# Minibinder substitutions against MioC

The target was the FMN-binding protein MioC from Echinimonadaceae.

Target sequence: MKKIQILCGTMLGGTEYVADMLNDALTNQGLESQVHMEFEQISDLAEPDSFWLVCTSTHGAGDLPDNIEPLLEYLQARPDLRHIKYDVIGIGDRSYDTFNQAAQTLDEELEQCGAVRLSEPLLIDVQEDPLPEEPALNWLTDWYNTHVYQDCE

Starting binder: MSERERRAERRREFAKALFQLLKAIKDPETQLRILERLLDAAIARGDEDAVRVVKAAYVRLDEAEGRRR

A model of the two together, with the target as the first chain:
């Protein structure tokens, strides 16, 4: 994988903070990565050797944050994404029935487009982890050692 | 416990207390106004730990906004 596309869904910019921390960590490891908050030309992100990292909260009664709704619409048109590898990070609160539903919805839609998930989705519960960037960065360390460092050996 | 671990624990404790306060307020406009003022103050004094905690509270409000049951 050559370029990591962090696809960030957020209502108030809170989840963008976590995405920025992930992007900084990847860049510090020498990887090319970018955080996306606007999704006007999603097909441009589906370049060969791209990896998609979804990082999103959940809005309302299980809905996607407004800014990332265009990704759902794009995926529902069933583009061919068999060349895309991805992983999913959801940030949620387990006191709600719709805990991390947006992340799970995007995971299901990506799979339906033929994209290949490398790891189990990370579903963060802010009740357990009041600083959600901590479990996200711990996950990224393991992810890097498993999927990136191994490629360099 | 190292000093780095002690700082991290203090940040987590502060984050929990801040979010409990925000939940007790319940009014989204008031919650956001409080966070904006806390963030501005933390930035002005160069308090990087406080900035992290306030930004984490924004993450938690992302989950709470629009959640009516």
């Amino acid at each position: 994988m050559k370029k990591i596309q962090i696809l960030c869904g957020t209502m108030l910019g809170g989840t963008e903070y976590v995405a920025d921390m992930l992007n900084d960590a990847l860049t510090n490891q020498g990887l090319e990565s970018q955080v996306h908050m606007e999704f006007e030309q999603i097909s441009d992100l589906a370049e060969p050797d791209s990896f998609w990292l979804v990082c999103t909260s959940t809005h309302g009664a299980g809905d996607l944050p407004d800014n990332i709704e265009p990704l759902l619409e794009y995926l529902q048109a069933r583009p061919d994404l068999r060349h895309i590898k991805y992983d999913v990070i959801g940030i949620g609160d387990r006191s709600y029935d719709t805990f991390n539903q947006a992340a799970q919805t995007l995971d299901e839609e990506l799979e339906q487009c033929g994209a290949v998930r490398l790891s189990e989705p990370l579903l963060i519960d802010v009740q357990e982890d009041p600083l959600p960037e901590e479990p996200a960065l711990n996950w990224l360390t393991d992810w890097y050692n498993t999927h990136v460092y191994q490629d360099c050996e | 416990m190292s000093e780095r671990e002690r700082r991290a624990e203090r940040r987590r404790e502060f984050a929990k207390a801040l979010f409990q306060l925000l939940k007790a307020i319940k009014d989204p406009e008031t919650q956001l106004r409080i966070l904006e003022r806390l963030l501005d103050a933390a930035i002005a004094r160069g308090d990087e730990d406080a900035v992290r905690v306030v930004k984490a509270a924004y993450v938690r409000l992302d989950e709470a906004e629009g959640r009516r049951r």

All structures and effects were computed, not measured, with each outcome drawn from a comparison of predicted interfaces.

## 1. Candidate E65->R

E65->R underperformed the starting design in silico. The binder's E65, in the loop after helix 3, had only grazed target M11, H59 and G60. Arginine reversed the charge and left no reliable pose, which those faint contacts did not explain.

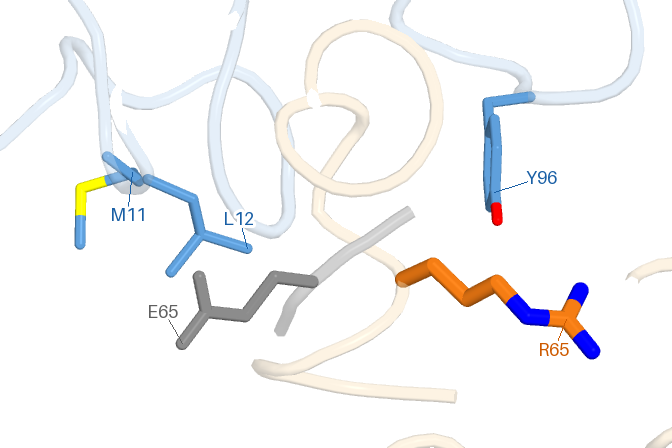
E65->R near target M11, L12 and Y96, with the old side chain gray, the new one orange and target residues blue. Dashes in these pictures mark polar contacts in a single prediction; the text goes by what most predictions agree on, which may be fewer bonds.

## 2. Candidate K55->Y

K55->Y was predicted to bind better and became the running best. Both residues packed against target Y17 from helix 3, but tyrosine's ring probably offered a broader surface than the flexible lysine. Binder V51 also gained contact with Y17.

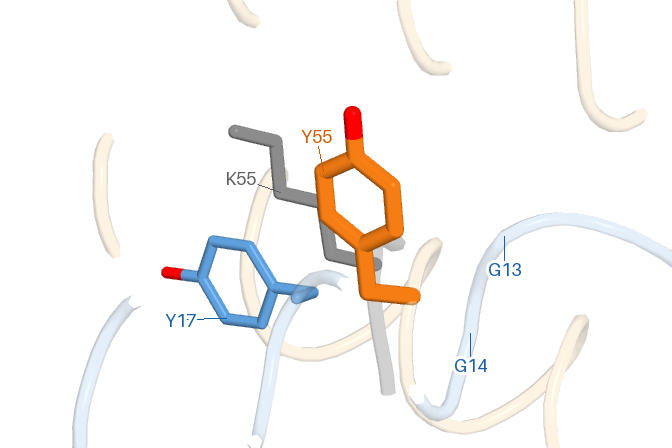
K55->Y with target G13, G14 and Y17.

## 3. Candidate K16->R

K16->R ranked higher and was carried forward. This helix 1 position kept its positive charge and its packing on target P130, while binder R11 gained contact with target L131. Arginine's flat guanidinium group may have fitted the proline ring better.

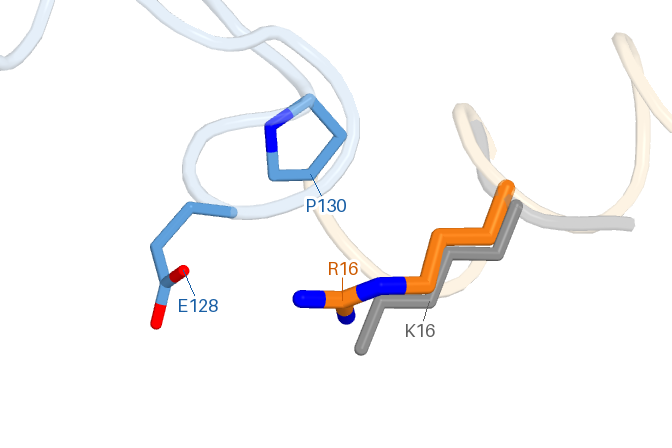
K16->R beside target E128 and P130.

## 4. Candidate D62->E

D62->E ranked about level with the running best and was not kept. From helix 3, both acids hydrogen-bonded to target T10 and S57 and packed on M11. The longer glutamate added packing on T10 and L12 but lost the bond to the L12 backbone, possibly an even trade.

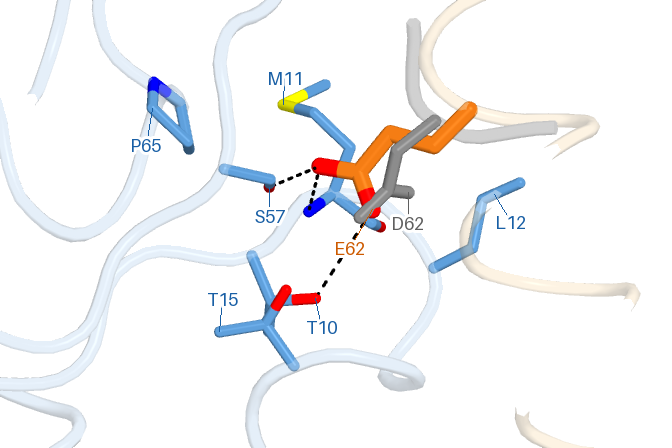
D62->E among target T10, M11, L12, T15, S57 and P65.

## 5. Candidate Y58->F

Y58->F was predicted to destabilize the complex severely. The binder's tyrosine, on helix 3, had rested against target L12, and phenylalanine gave no dependable pose. Only the hydroxyl was removed, but no hydrogen bond to the target accounted for its apparent importance.

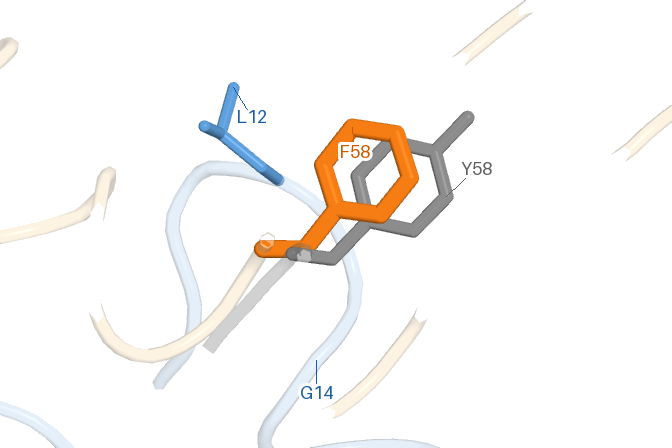
Y58->F next to target L12 and G14.

## 6. Candidate Y58->M/R60->A/E63->V

Y58->M/R60->A/E63->V ranked far lower. On helix 3, Y58 had contacted target L12, R60 had paired with D93 and packed on V126, and E63 had lain against T58, G92 and Y96. The candidate lost a ring and both charges and could not be placed with confidence. No single substitution could be blamed.

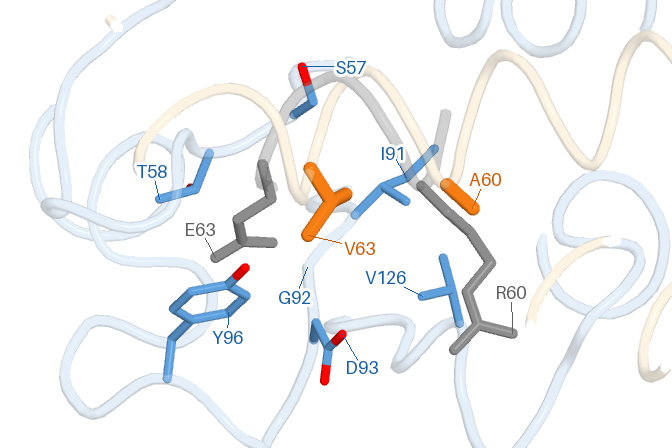
E63->V and R60->A with target S57, T58, I91, G92, D93, Y96 and V126.

## 7. Candidate R45->A

R45->A was predicted to diminish binding. Neither residue at this helix 2 position made steady contact with the target, although binder V59 switched its packing from target P132 to I91. The effect was presumably indirect.

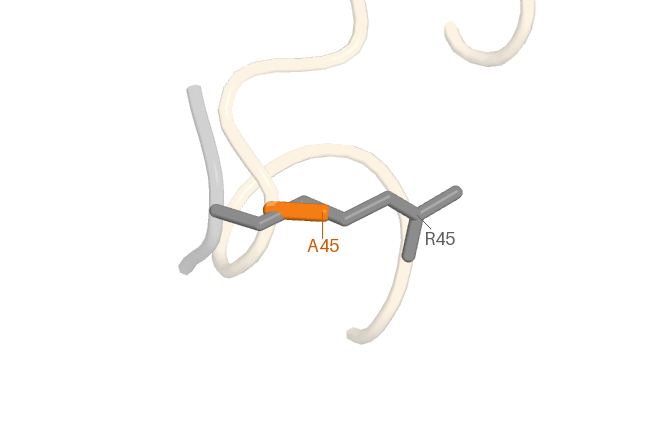
R45->A, with no target residue close enough to be drawn.

## 8. Candidate A56->G

A56->G underperformed by a wide margin in silico. Alanine had packed against target L131 from helix 3, whereas the glycine variant had no reliable pose. Losing the methyl group may have removed a close hydrophobic contact and loosened the helix.

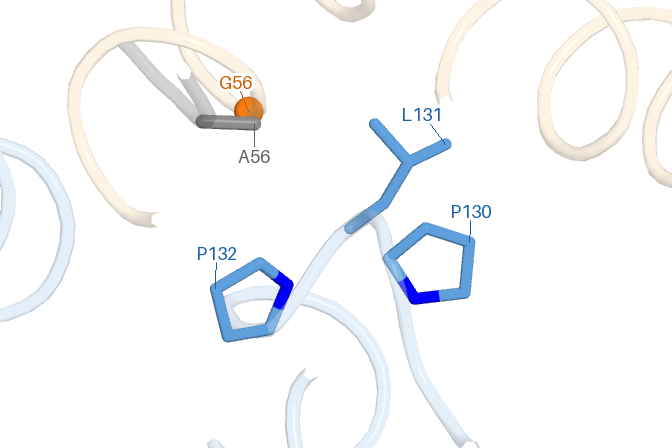
A56->G facing target P130, L131 and P132.

## 9. Candidate R16->H/R67->F/R69->Q

R16->H/R67->F/R69->Q was predicted to bind much worse. Binder R16 had packed on target P130, and in the terminal loop R67 had packed on Y96 while R69 brushed A61. The pose became uncertain. Removing three positive charges may have weakened attraction to this acidic target, but the individual effects were not separated.

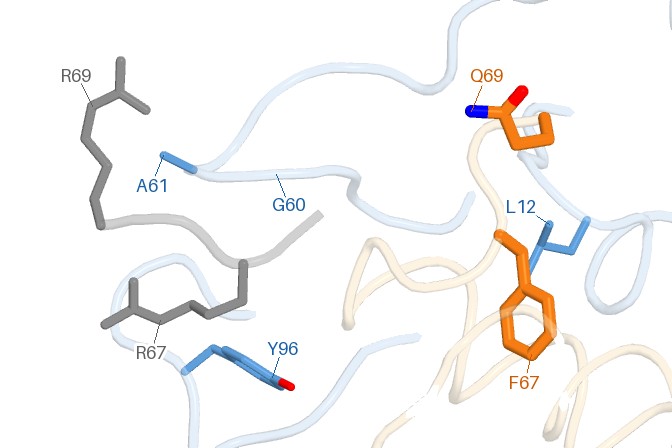
R67->F and R69->Q, laid onto the earlier design's pose, near target L12, G60, A61 and Y96.

## 10. Candidate R11->A/L61->Y/A64->M

R11->A/L61->Y/A64->M ranked far below the running best. On helix 1, alanine gave up R11's salt bridge to target E134 and most of its contact with L131. On helix 3, Y61 packed on target L12, which leucine had only skimmed, and M64 stayed as marginal to Y96 as alanine had been.

Binder R52 gained packing on target L131 and salt bridges to E133 and E134, while V59 left P132. The new contacts apparently did not offset the losses.

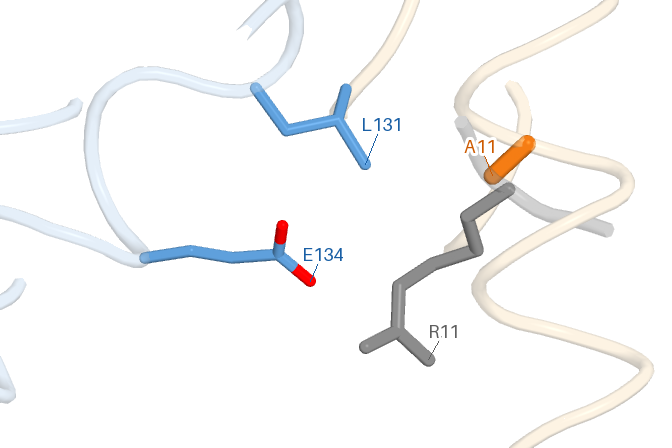
R11->A with target L131 and E134.

## 11. Candidate L61->R

L61->R was predicted to diminish binding sharply, and no trustworthy pose emerged. The leucine had only lightly touched target L12. A charged side chain may have suited that hydrophobic neighbor poorly or disturbed the binder's own packing.

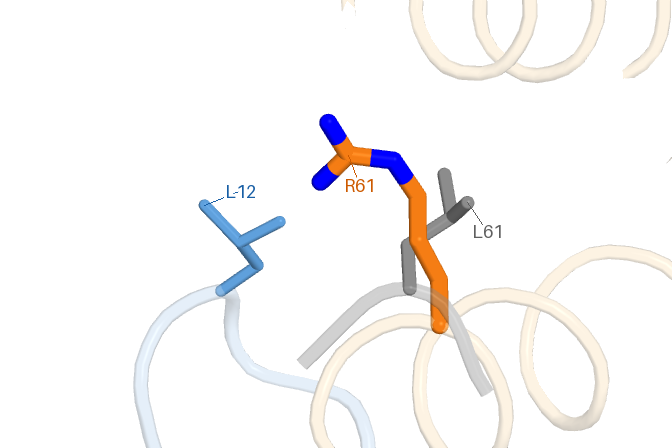
L61->R beside target L12.

## 12. Candidate V51->F

With V51->F, the binder underperformed heavily in silico. Valine had packed on target Y17 from helix 3, and the phenylalanine variant could not be placed reliably. A bulky ring may have crowded a site that binder Y55 already shared.

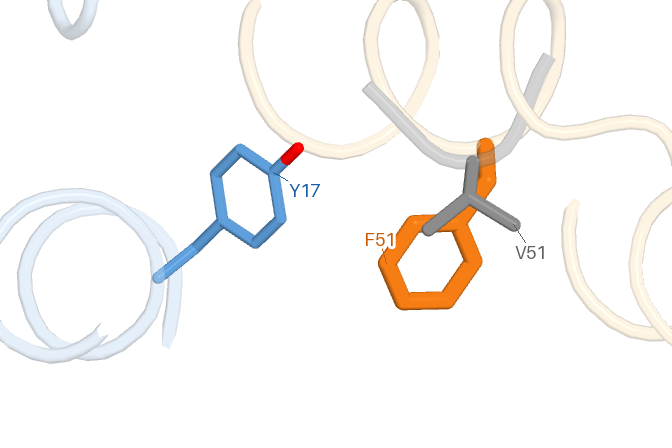
V51->F beside target Y17.

## 13. Candidate A56->S/Y58->Q/E63->D

A56->S/Y58->Q/E63->D was predicted to destabilize the complex greatly, leaving its pose uncertain. Polar side chains replaced the binder residues that had packed on target L12 and L131, and the acid lying against T58, G92 and Y96 was shortened. Poorer nonpolar packing was a plausible cause, though no substitution was isolated.

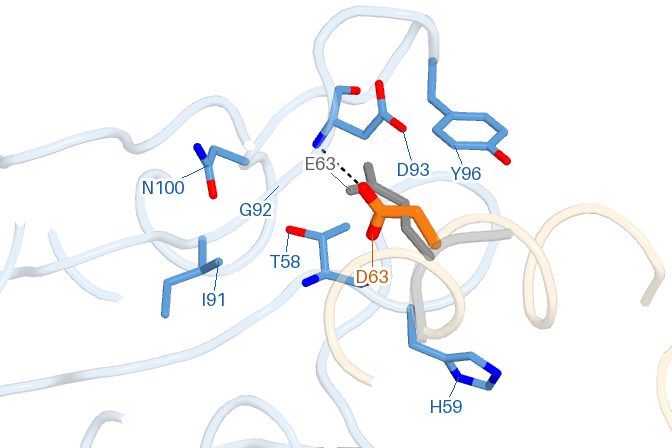
E63->D among target T58, H59, I91, G92, D93, Y96 and N100.

## 14. Candidate E63->I

E63->I left predicted binding essentially unchanged and was not adopted. Isoleucine kept the contacts with target G92 and Y96, exchanged T58 for I91, D93 and V126, and formed a backbone-to-backbone hydrogen bond with G60. The position evidently did not require an acid.

Binder D62 gained bonds to target T15 and the M11 and T15 backbones but lost S57, and binder R52 left Y17. These shifts may have cancelled out.

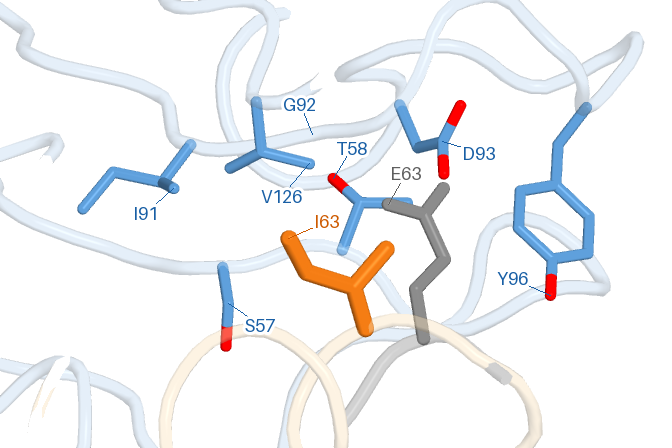
E63->I with target S57, T58, I91, G92, D93, Y96 and V126.

## 15. Candidate A56->V

A56->V ranked much lower and gave no reliable pose. Valine is larger than the alanine that had met target L131, and its branching suits helices less well. Together with the glycine result, this suggested a tight spot needing a small, helix-favoring residue.

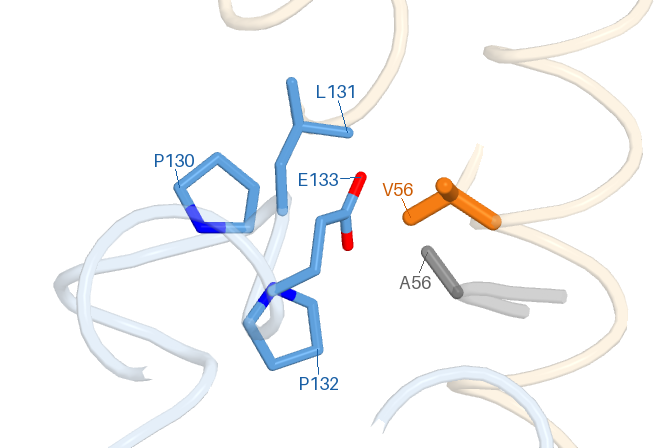
A56->V facing target P130, L131, P132 and E133.

## 16. Candidate V53->W/R60->E/D62->I

V53->W/R60->E/D62->I was predicted to bind far worse, with no dependable pose. Tryptophan added bulk where binder V53 had just grazed target L131. Glutamate put a negative charge where R60 had paired with target D93, and isoleucine could not supply D62's side-chain bonds to T10, S57 and the L12 backbone. Any of these could have contributed.

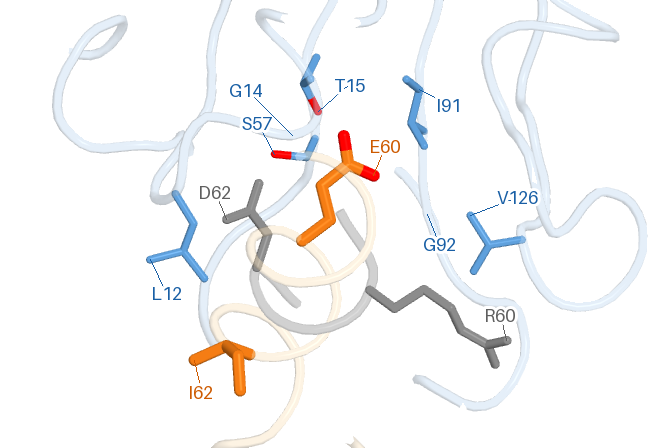
R60->E and D62->I, laid onto the earlier design's pose, with target L12, G14, T15, S57, I91, G92 and V126.

## 17. Candidate D62->E/E63->V/E65->P

D62->E/E63->V/E65->P was predicted to boost binding greatly and became the running best. Binder E62 kept the hydrogen bonds to target T10, S57 and the L12 backbone and added bonds to T15 and the G14 backbone. This target loop resembles the phosphate-binding loop of flavodoxins, which would suit a carboxylate.

V63 packed on target I91 and G92, giving up T58 and Y96. P65 brushed target G60, where glutamate had brushed L12, and binder R60 lost its salt bridge to D93. Since D62->E alone had been neutral, the gain needed at least one other substitution. Removing neighboring acids or stiffening the binder's loop may have helped E62 settle.

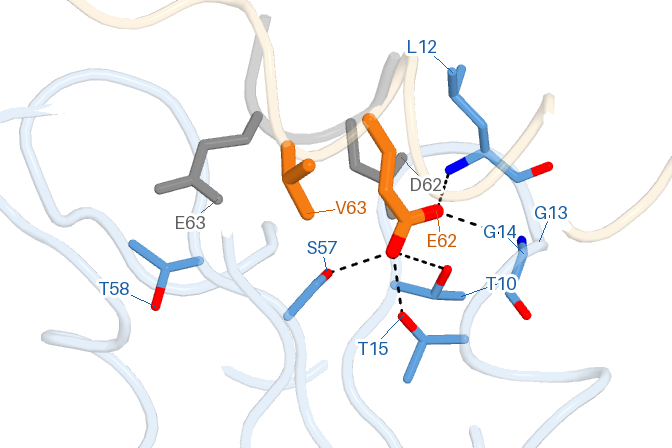
D62->E and E63->V with target T10, L12, G13, G14, T15, S57 and T58.

## 18. Candidate Y58->M

Y58->M underperformed the new running best in silico. Both side chains made only glancing contact with target L12 and G14, while packing on target L131 passed from binder A15 to R12. As with phenylalanine, direct contacts did not explain the preference for tyrosine.

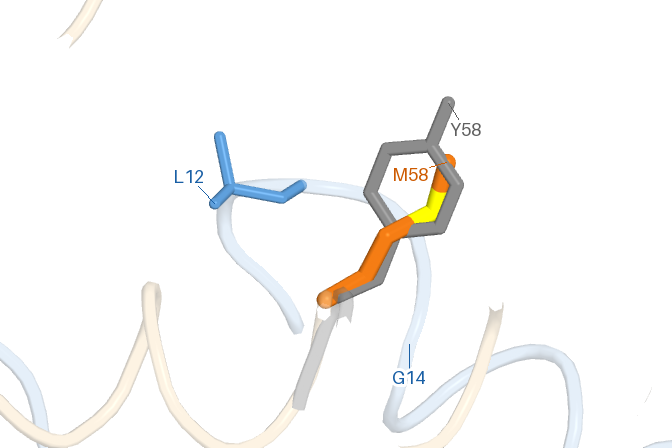
Y58->M next to target L12 and G14.

## 19. Candidate A15->K/R60->K/R67->L

A15->K/R60->K/R67->L ranked far lower. On helix 1, K15 kept alanine's packing on target L131 and added hydrogen bonds to the V126 and E128 backbones. K60 stayed on V126 and restored the D93 salt bridge. L67 packed on target L12 and H59 and bonded to H59 through its backbone, where arginine had only skimmed Y96 and D97.

Binder R12, V59 and R69 gained contacts with target D129, V126 and M11, respectively. However, R12 and R16 both left P130, and R12 lost its E134 salt bridge. That displacement of helix 1 may have outweighed the additions.

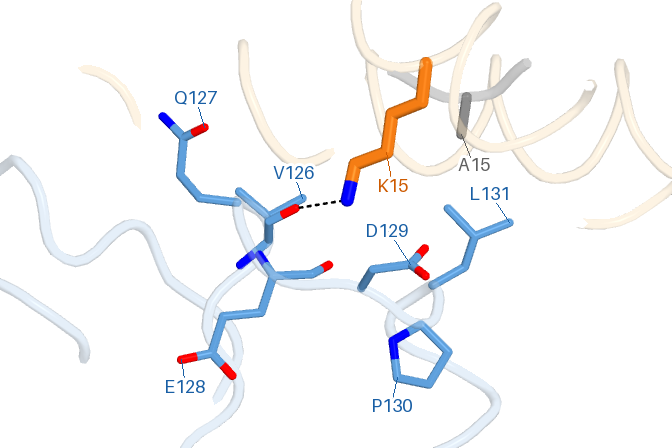
A15->K with target V126, Q127, E128, D129, P130 and L131.

## Final design and target preferences

Candidate 17 was the best overall, carrying K16->R/K55->Y/D62->E/E63->V/E65->P. It had a confidently modelled interface and was predicted to bind far better than the starting design.

Final binder: MSERERRAERRREFARALFQLLKAIKDPETQLRILERLLDAAIARGDEDAVRVVYAAYVRLEVAPGRRR

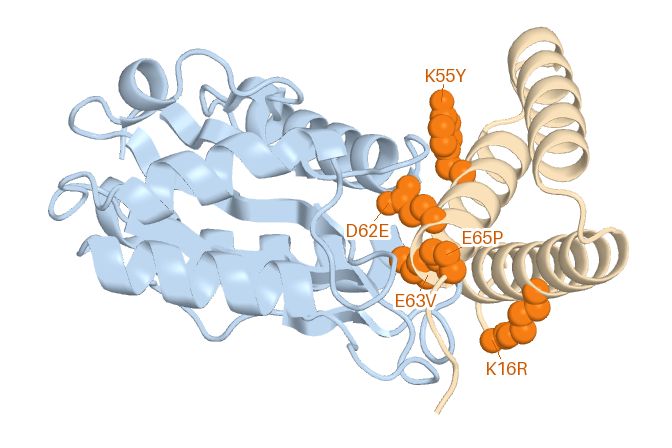
The whole final complex, with the target pale blue, the binder pale orange and side chains that differed from the start as orange spheres.

The predictions favored an acid at binder position 62, hydrogen-bonded into the target's T10 to T15 loop and S57, with glutamate doing best alongside V63 and P65. The rest of helix 3 mainly supplied packing: compact V51 and aromatic Y55 against target Y17, small A56 against L131, V59 against G14 and P132, R60 against V126, and V63 against I91 and G92. On helix 1, the favored arrangement had arginines at 11 and 12 pairing with target E134, A15 on L131 and R16 on P130.

The predictions disfavored glycine or valine at binder position 56, phenylalanine at 51, arginine at 61 or 65, and replacement of Y58 or R45, even though those two made little or no direct contact in the later models. Added contacts did not guarantee a higher rank, particularly when helix 1 lost its hold on target P130 or E134.